# Side-chain requirements of a nanobody against a PemK/MazF family toxin

The starting design was a nanobody modelled against a bacterial PemK/MazF family toxin of a type II toxin-antitoxin system, lying across several of the toxin's strands and their neighbouring loops. All structures and binding outcomes described here came from prediction, and none was measured.

Target sequence: MRRIVRGEVWIVDLGYQGKIRPCVVISQEPEDIDRDLRTVAPFTTQPRRSRFEVPLDVPALSREKSVVDAQNLMTTTSSKFLRKVGRLSGVQLDEVCAAARAWLEL

Starting nanobody sequence: QVQLQESGGGLVQPGGSLRLSCAASGFPFSDYIMSWVRQAPGEGREWVSYISDTGDSKYYARSVKGRFTIARDNVKNTLYLLMDSLKSDDTAVYYCARYDIEYYDGDGFKHWGQGTQVTVSS

The predicted pose of the binder on its target:
């Protein structure tokens, strides 16, 4: 099983027929008894200045394409993760998770 | 320079099989998601399959799932498409493509091969 760690940025297949996109892993790594699932927040192709969007500085992406949609949380299996492309700093991850918590009222 | 060169296309009968190859050079092949895309006469491009950088994860369009197998050899820098149970609807030019994350707002491809023709005779 591929190791997929919280705060990493991966290219993920979210089920949109040949469309794959970068996502931030926000869930913890499952143990053997848990389901093989990860929850991710995808980068958006159409940012709209929502308070649940998080602009980041990600070296693999231009600034205009480095906005995370923390409202659009998706959960999928490790087999959908195609390539690790980076990892957020602790501060960046905190910002994404804070937006997700705010969206979910947690 | 990124170079991708497809081969292995040809004329085949319905129900037949073909193996396409794509020789890659000019970049670190094992670091990239690779894809097959096809274009039938008078139609737009249709994504066929993706394969992860390691080859451990593979995805297929619904139209080819169960019939086609994508594979890669990261030692020989070669991408493959094994096509079984071919149908007339599979007639197209098949392209090898490298996924580039900066282009994720489109289809993700900037670098393509010249293509190889697959024709399934009626």

Residues are numbered sequentially along each chain, without an antibody numbering scheme. At the centre, binder Ile33 of CDR1 rested on a largely hydrophobic patch formed by target Ile11, Ile20, Leu82 and Arg83. CDR2 and the adjacent framework covered the target loop around Gly18 and the stretch from Ser79 to Arg83. CDR3 placed Tyr104 against target Pro22 and Phe43, while its acidic Glu102 and Asp105 paired with target Lys65.

## CDR3 and the contact at target Leu82

The variant S52L/E102S underperformed the starting design in silico. Binder Ser52 had rested against target Leu82, while Glu102 had hydrogen-bonded to target Ser62 and formed a salt bridge with Lys65. The variant could not be placed reliably, so crowding by leucine and loss of the charge pair were only possible explanations.

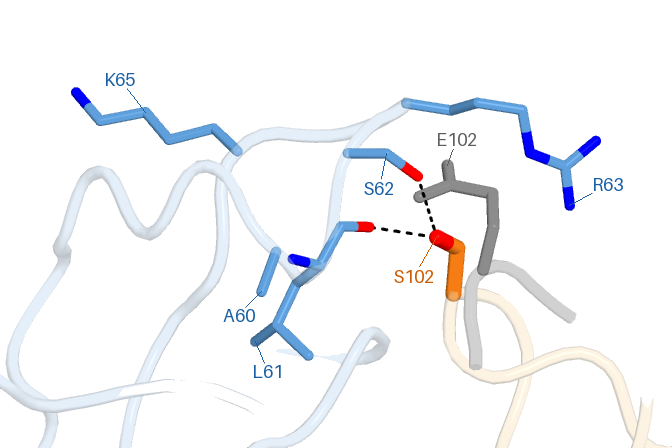
The E102S replacement near target Ser62 and Lys65, with the old side chain in gray, the new one in orange and target residues in blue. Here and below, any dashes link polar atoms that lie close in one sampled model; a bond that most other predictions lack is treated as absent in the text.

Y99F/D105E was predicted to be harmful. It removed the hydroxyl of binder Tyr99, which had hydrogen-bonded to the backbone of target Ile20, and lengthened the acid facing target Lys65. No dependable pose emerged to show which change mattered.

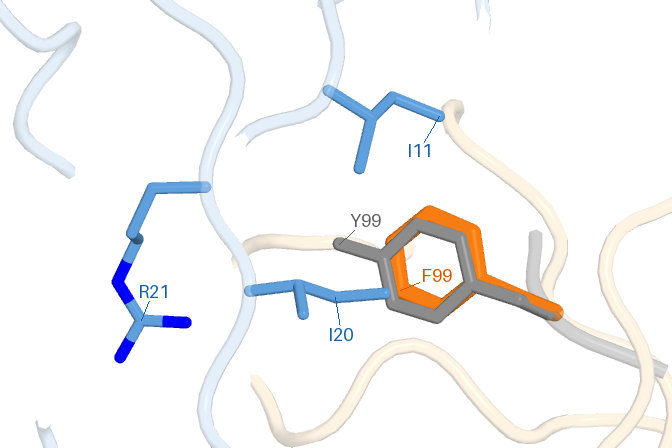
Y99F beside target Ile11, Ile20 and Arg21.

With S52W/D105Q, the design underperformed by a wide margin in silico, and its position on the toxin became uncertain. Tryptophan may have been too large for the space serine occupied beside target Leu82, and neutral glutamine could not keep the salt bridge to target Lys65.

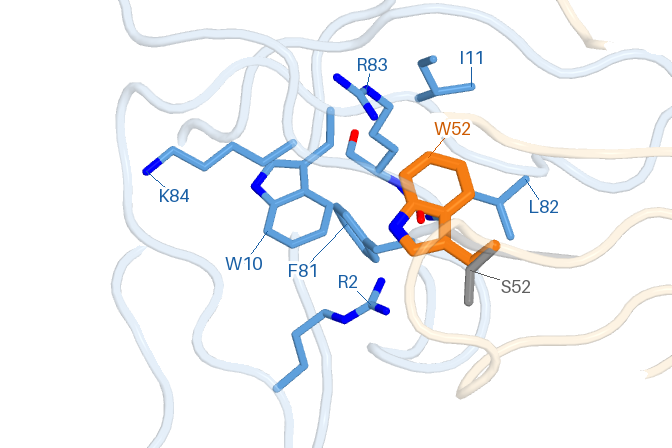
S52W laid onto the earlier design's pose, near target Ile11, Leu82 and Arg83.

Y104W/D105T outperformed the starting design in silico and became the running best. Binder Trp104 kept the tyrosine's packing against target Pro22, Phe43, Thr44, Thr45 and Leu61 and also reached Arg21, but gave up the hydrogen bonds to the backbone of target Thr44 and Lys65. Binder Thr105 still touched target Thr45, without the former salt bridge. Elsewhere, binder Tyr99 and Glu102 lost hydrogen bonds to the target backbone, and Ile101 lost contact with target Val85. The broad indole ring may have fitted well enough to outweigh these losses, although the two replacements were not separated.

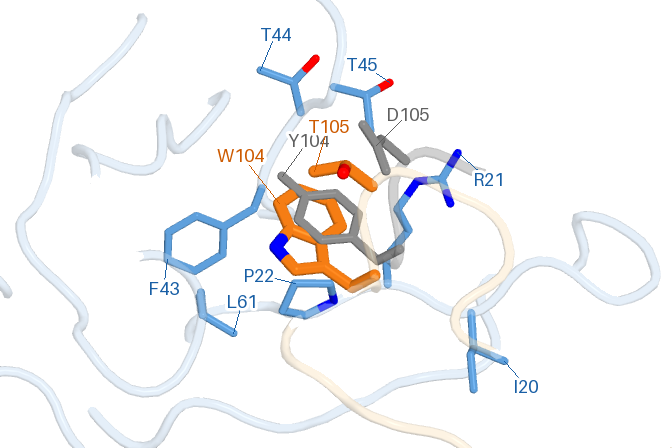
Y104W/D105T against target Arg21, Pro22, Phe43 and Thr45.

## CDR2 and the surface around target Pro22

Y50M/S52D, made on this new background, was predicted to be very harmful. Binder Tyr50 had lain on target Gly18 and Ile20 and hydrogen-bonded to the Gly18 backbone. Methionine removed its flat ring, while aspartate put a charge where Ser52 had met hydrophobic target Leu82. Either could have been costly, but the complex was too uncertain to interpret.

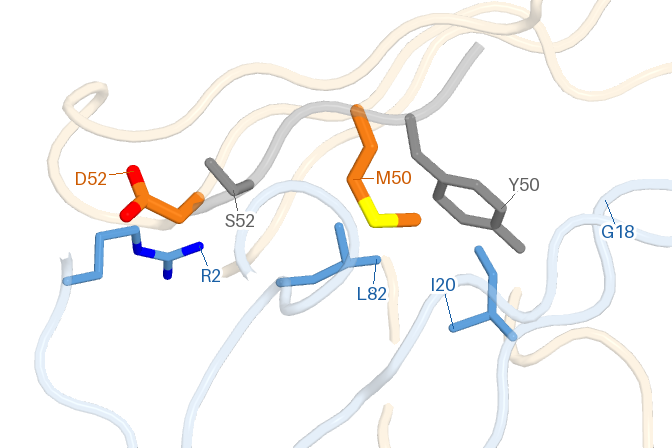
Y50M/S52D with target Gly18, Ile20 and Leu82.

S57T/W104M greatly underperformed the running best in silico and yielded no trustworthy pose. Binder Ser57 had hydrogen-bonded to the backbone of target Ser79, and threonine kept a hydroxyl while adding a branch. At position 104, flexible methionine probably could not cover the surface that the indole had spanned.

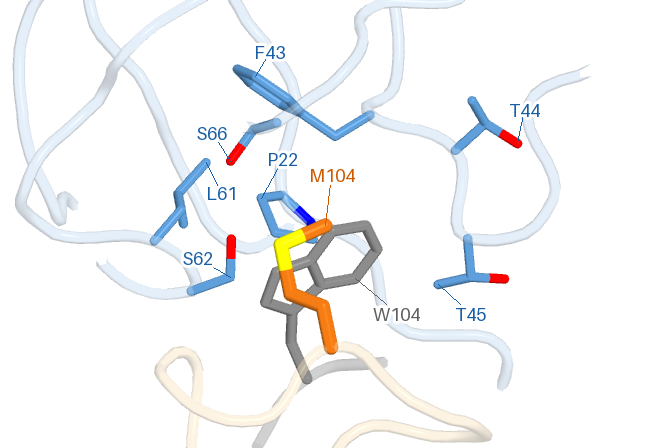
W104M near target Pro22, Phe43, Thr45 and Leu61.

The pair E102D/W104Y was predicted to be strongly harmful. Binder Glu102 had only grazed target Ala60 and Leu61, whereas Asp102 formed a salt bridge with target Arg63. The restored Tyr104, however, touched only target Pro22 and Thr45. Binder Phe109 gained target Ile20, but Thr105 lost its packing and the framework lost contacts with target Gln17 and Gly18. The new charge pair apparently did not compensate for a looser fit.

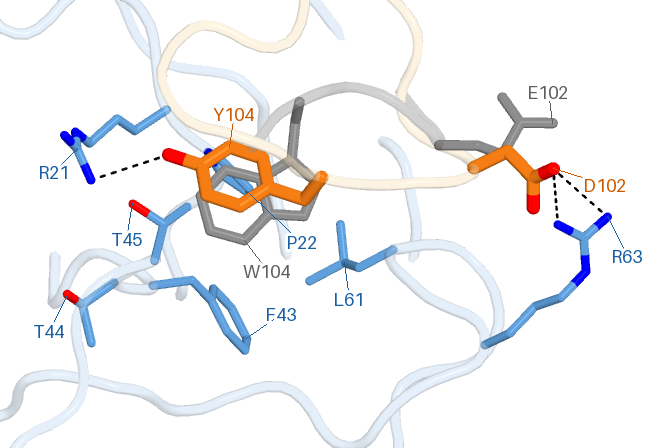
E102D/W104Y with target Pro22, Thr45 and Arg63.

Y50F/W104A underperformed severely in silico, leaving no reliable placement. Phenylalanine removed the hydroxyl directed at target Gly18, and alanine removed nearly all of the side chain that had covered target Pro22 and Phe43. The latter was much the larger chemical change, though this variant alone could not apportion the damage.

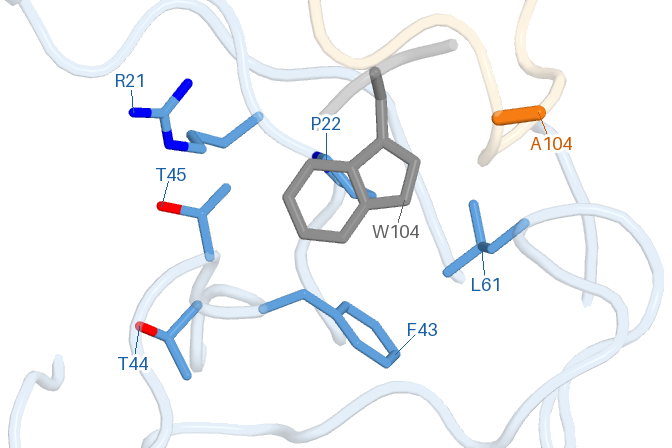
W104A laid onto the earlier design's pose, facing target Arg21, Pro22 and Phe43.

D53W/T105L was predicted to be highly harmful. In the running best, binder Asp53 formed a salt bridge with target Arg2 and lay against Arg83, while Thr105 touched target Thr45. The new contacts could not be established, but exchanging an acid between arginines for a bulky neutral ring plausibly spoiled both charge and shape complementarity.

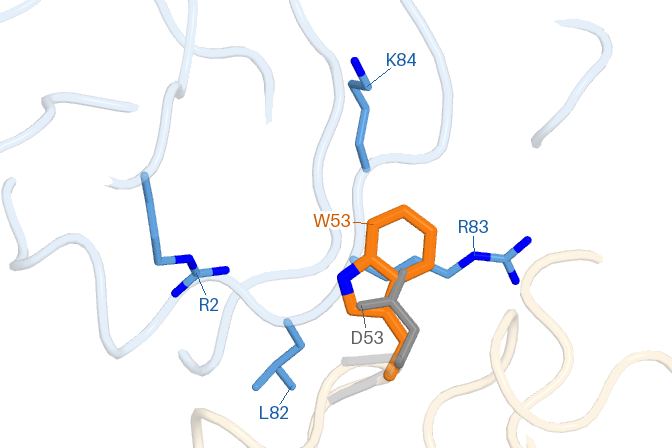
D53W among target Arg2, Leu82, Arg83 and Lys84.

## The hydrophobic centre and its flanks

Y99F/T105D was predicted to be harmless but brought no gain, and it was not carried forward. Binder Phe99 kept contact with target Ile20 and lost Ile11. Asp105 traded packing on target Thr45 for a salt bridge with Lys65, and binder Ile101 regained target Val85. Position 105 thus seemed to accept either small polar residue, which hinted that tryptophan had mattered more in Y104W/D105T.

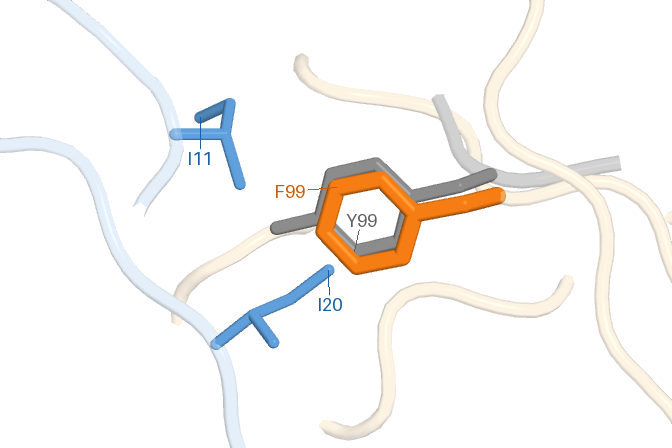
Y99F next to target Ile11 and Ile20.

The variant I101F/W104N underperformed heavily in silico. Binder Ile101 had fitted against target Ile11 and Leu61, where a phenyl ring may have been too bulky. Asparagine at 104 offered a small polar amide in place of a wide packing face. Without a credible pose, neither explanation could be checked.

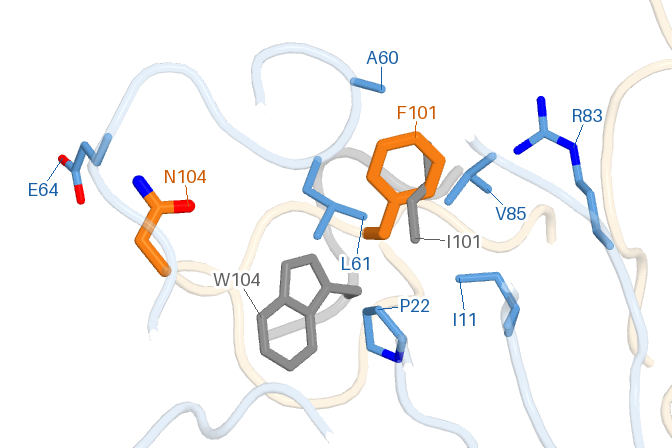
I101F/W104N near target Ile11, Pro22, Leu61 and Val85.

For S52Y/W104R, the predicted effect was very harmful, and no arrangement on the toxin was convincing. Tyrosine added bulk at the serine's contact with target Leu82, and arginine brought a positive charge to a site bordered by target Arg21. Every replacement of binder Ser52 had accompanied a loss, consistent with limited room, but each had come with a second change.

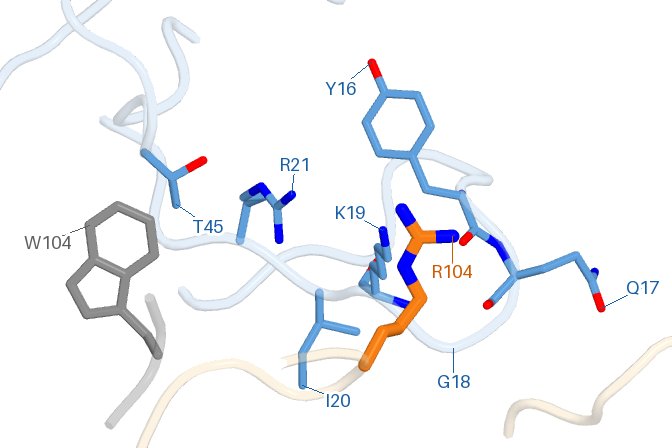
W104R laid onto the earlier design's pose, with target Tyr16 to Arg21 and Thr45.

## Target Arg2, the Gly18 loop and the stretch from Ser79 to Arg83

T54I/S57N was predicted to be helpful, and both replacements joined Y104W/D105T in the running best. Binder Ile54 packed against target Arg2, to which threonine had hydrogen-bonded. Where Ser57 had bonded to the backbone of target Ser79, the longer Asn57 lay against that residue and bonded to the backbone of target Phe81. Binder Asp53 also gained a backbone-to-backbone hydrogen bond with target Leu82, and Asp56 a salt bridge with target Arg2. Together the replacements appeared to seat CDR2 more closely along the target strand.

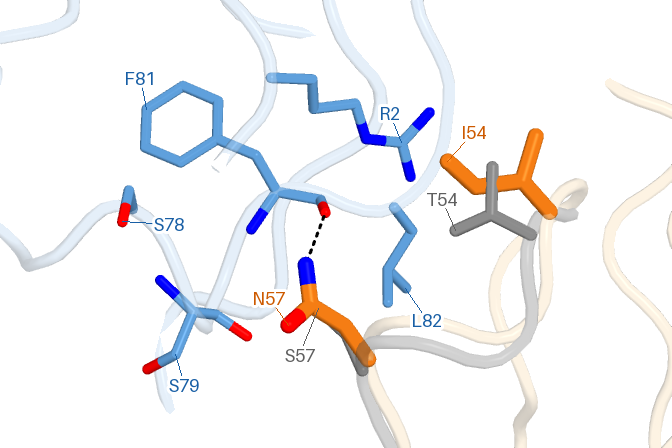
T54I/S57N beside target Arg2, Ser79, Phe81 and Leu82.

Y50F/Y99F outperformed that design in silico and was carried forward in turn. Binder Phe50 still covered target Gly18 and Ile20, without the hydrogen bond to Gly18, and Phe99 kept the tyrosine's contact with target Ile20. No new contact explained the gain. Less polar rings may have suited the isoleucine's surroundings, since burying a hydroxyl costs its interactions with water. Both replacements had appeared in losing variants, so their effect may have depended on the accompanying changes or been masked by them.

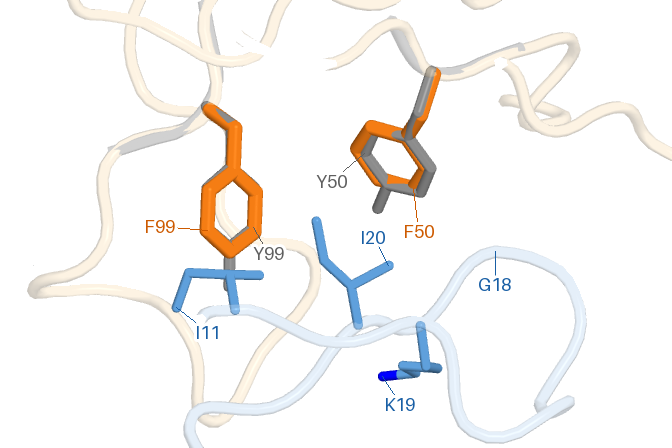
Y50F/Y99F around target Ile11, Gly18 and Ile20.

D31Y/Y32D underperformed the running best by a large margin in silico. Binder residue 31 kept its backbone hydrogen bond to target Arg83, and Asp32 formed a salt bridge with that arginine, which Tyr32 had scarcely reached. Binder Tyr103 and Phe109 gained contacts with target Arg63 and Ile20, respectively. However, binder Trp47 left target Gly18, and Tyr59 lost the hydrogen bonds it had by then acquired with target Asp13 and the Tyr16 backbone. The local contacts did not explain the result, which may have reflected these more distant losses.

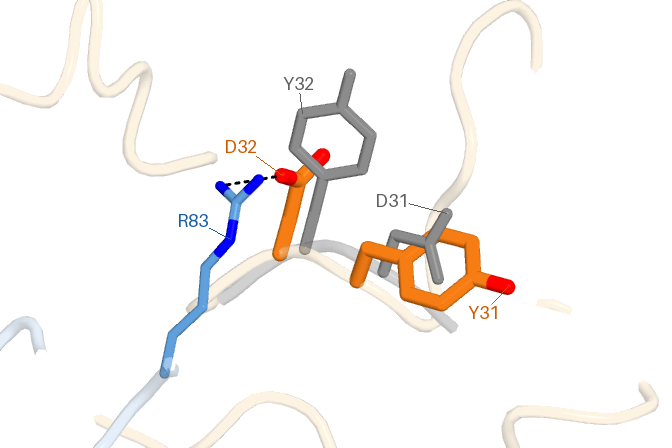
D31Y/Y32D beside target Arg83.

I54R/N57V was predicted to be severely harmful. Binder Arg54 made no lasting contact where isoleucine had met target Arg2, perhaps because the like charges repelled. Val57 touched target Leu82, but its side chain could not make the hydrogen bonds that Asn57 formed in the running best with the backbone of target Ser79 and Phe81. Although binder Trp104 regained target Leu61, Asp53 lost its backbone bond to target Leu82, and binder Trp47 and Tyr59 lost interactions with target Gln17 and Asp13.

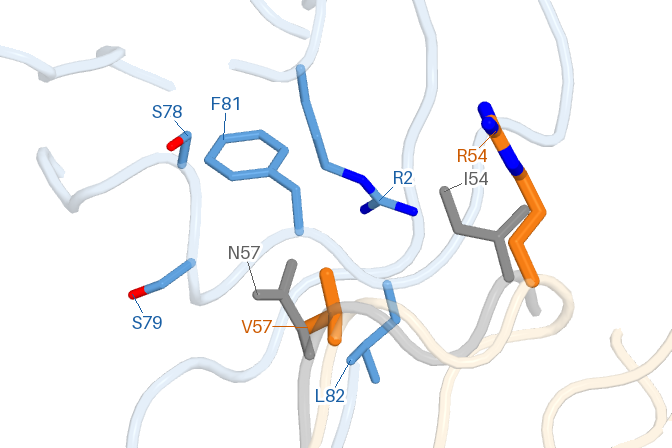
I54R/N57V near target Arg2, Ser79, Phe81 and Leu82.

## The interface as a whole

The best design overall carried Y50F/T54I/S57N/Y99F/Y104W/D105T. It far outperformed the starting design in silico, and its interface was predicted with confidence.

Final nanobody sequence: QVQLQESGGGLVQPGGSLRLSCAASGFPFSDYIMSWVRQAPGEGREWVSFISDIGDNKYYARSVKGRFTIARDNVKNTLYLLMDSLKSDDTAVYYCARFDIEYWTGDGFKHWGQGTQVTVSS

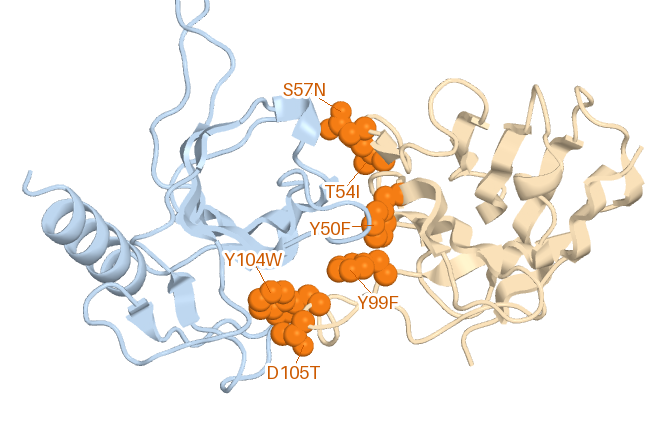
The whole final complex, with the target in pale blue, the binder in pale orange and the side chains that differ from the start as orange spheres.

The predictions favored a hydrophobic centre, with binder Ile33, Phe50 and Phe99 around target Ile20, and Ile101 against target Ile11, Pro22 and Leu61. Beside it they favored a broad aromatic at binder position 104, with tryptophan spanning target Arg21, Pro22 and Phe43 to Thr45, followed by a small polar residue such as threonine or aspartate. In CDR2, the preferred combination kept a small Ser52 beside target Leu82, surrounded target Arg2 with acidic Asp53 and Asp56 and nonpolar Ile54, and used Asn57 to hydrogen-bond to the target backbone. Binder Trp47 and Tyr59, never replaced, held the target loop around Gln17.

The predictions disfavored variants with a non-aromatic residue at binder position 104, bulk or charge at 52, a large ring at 53, or a positive charge at 54 combined with a nonpolar 57, although all of these lessons came from paired replacements. They also gave little reward for a new salt bridge when established packing and hydrogen bonds were lost elsewhere.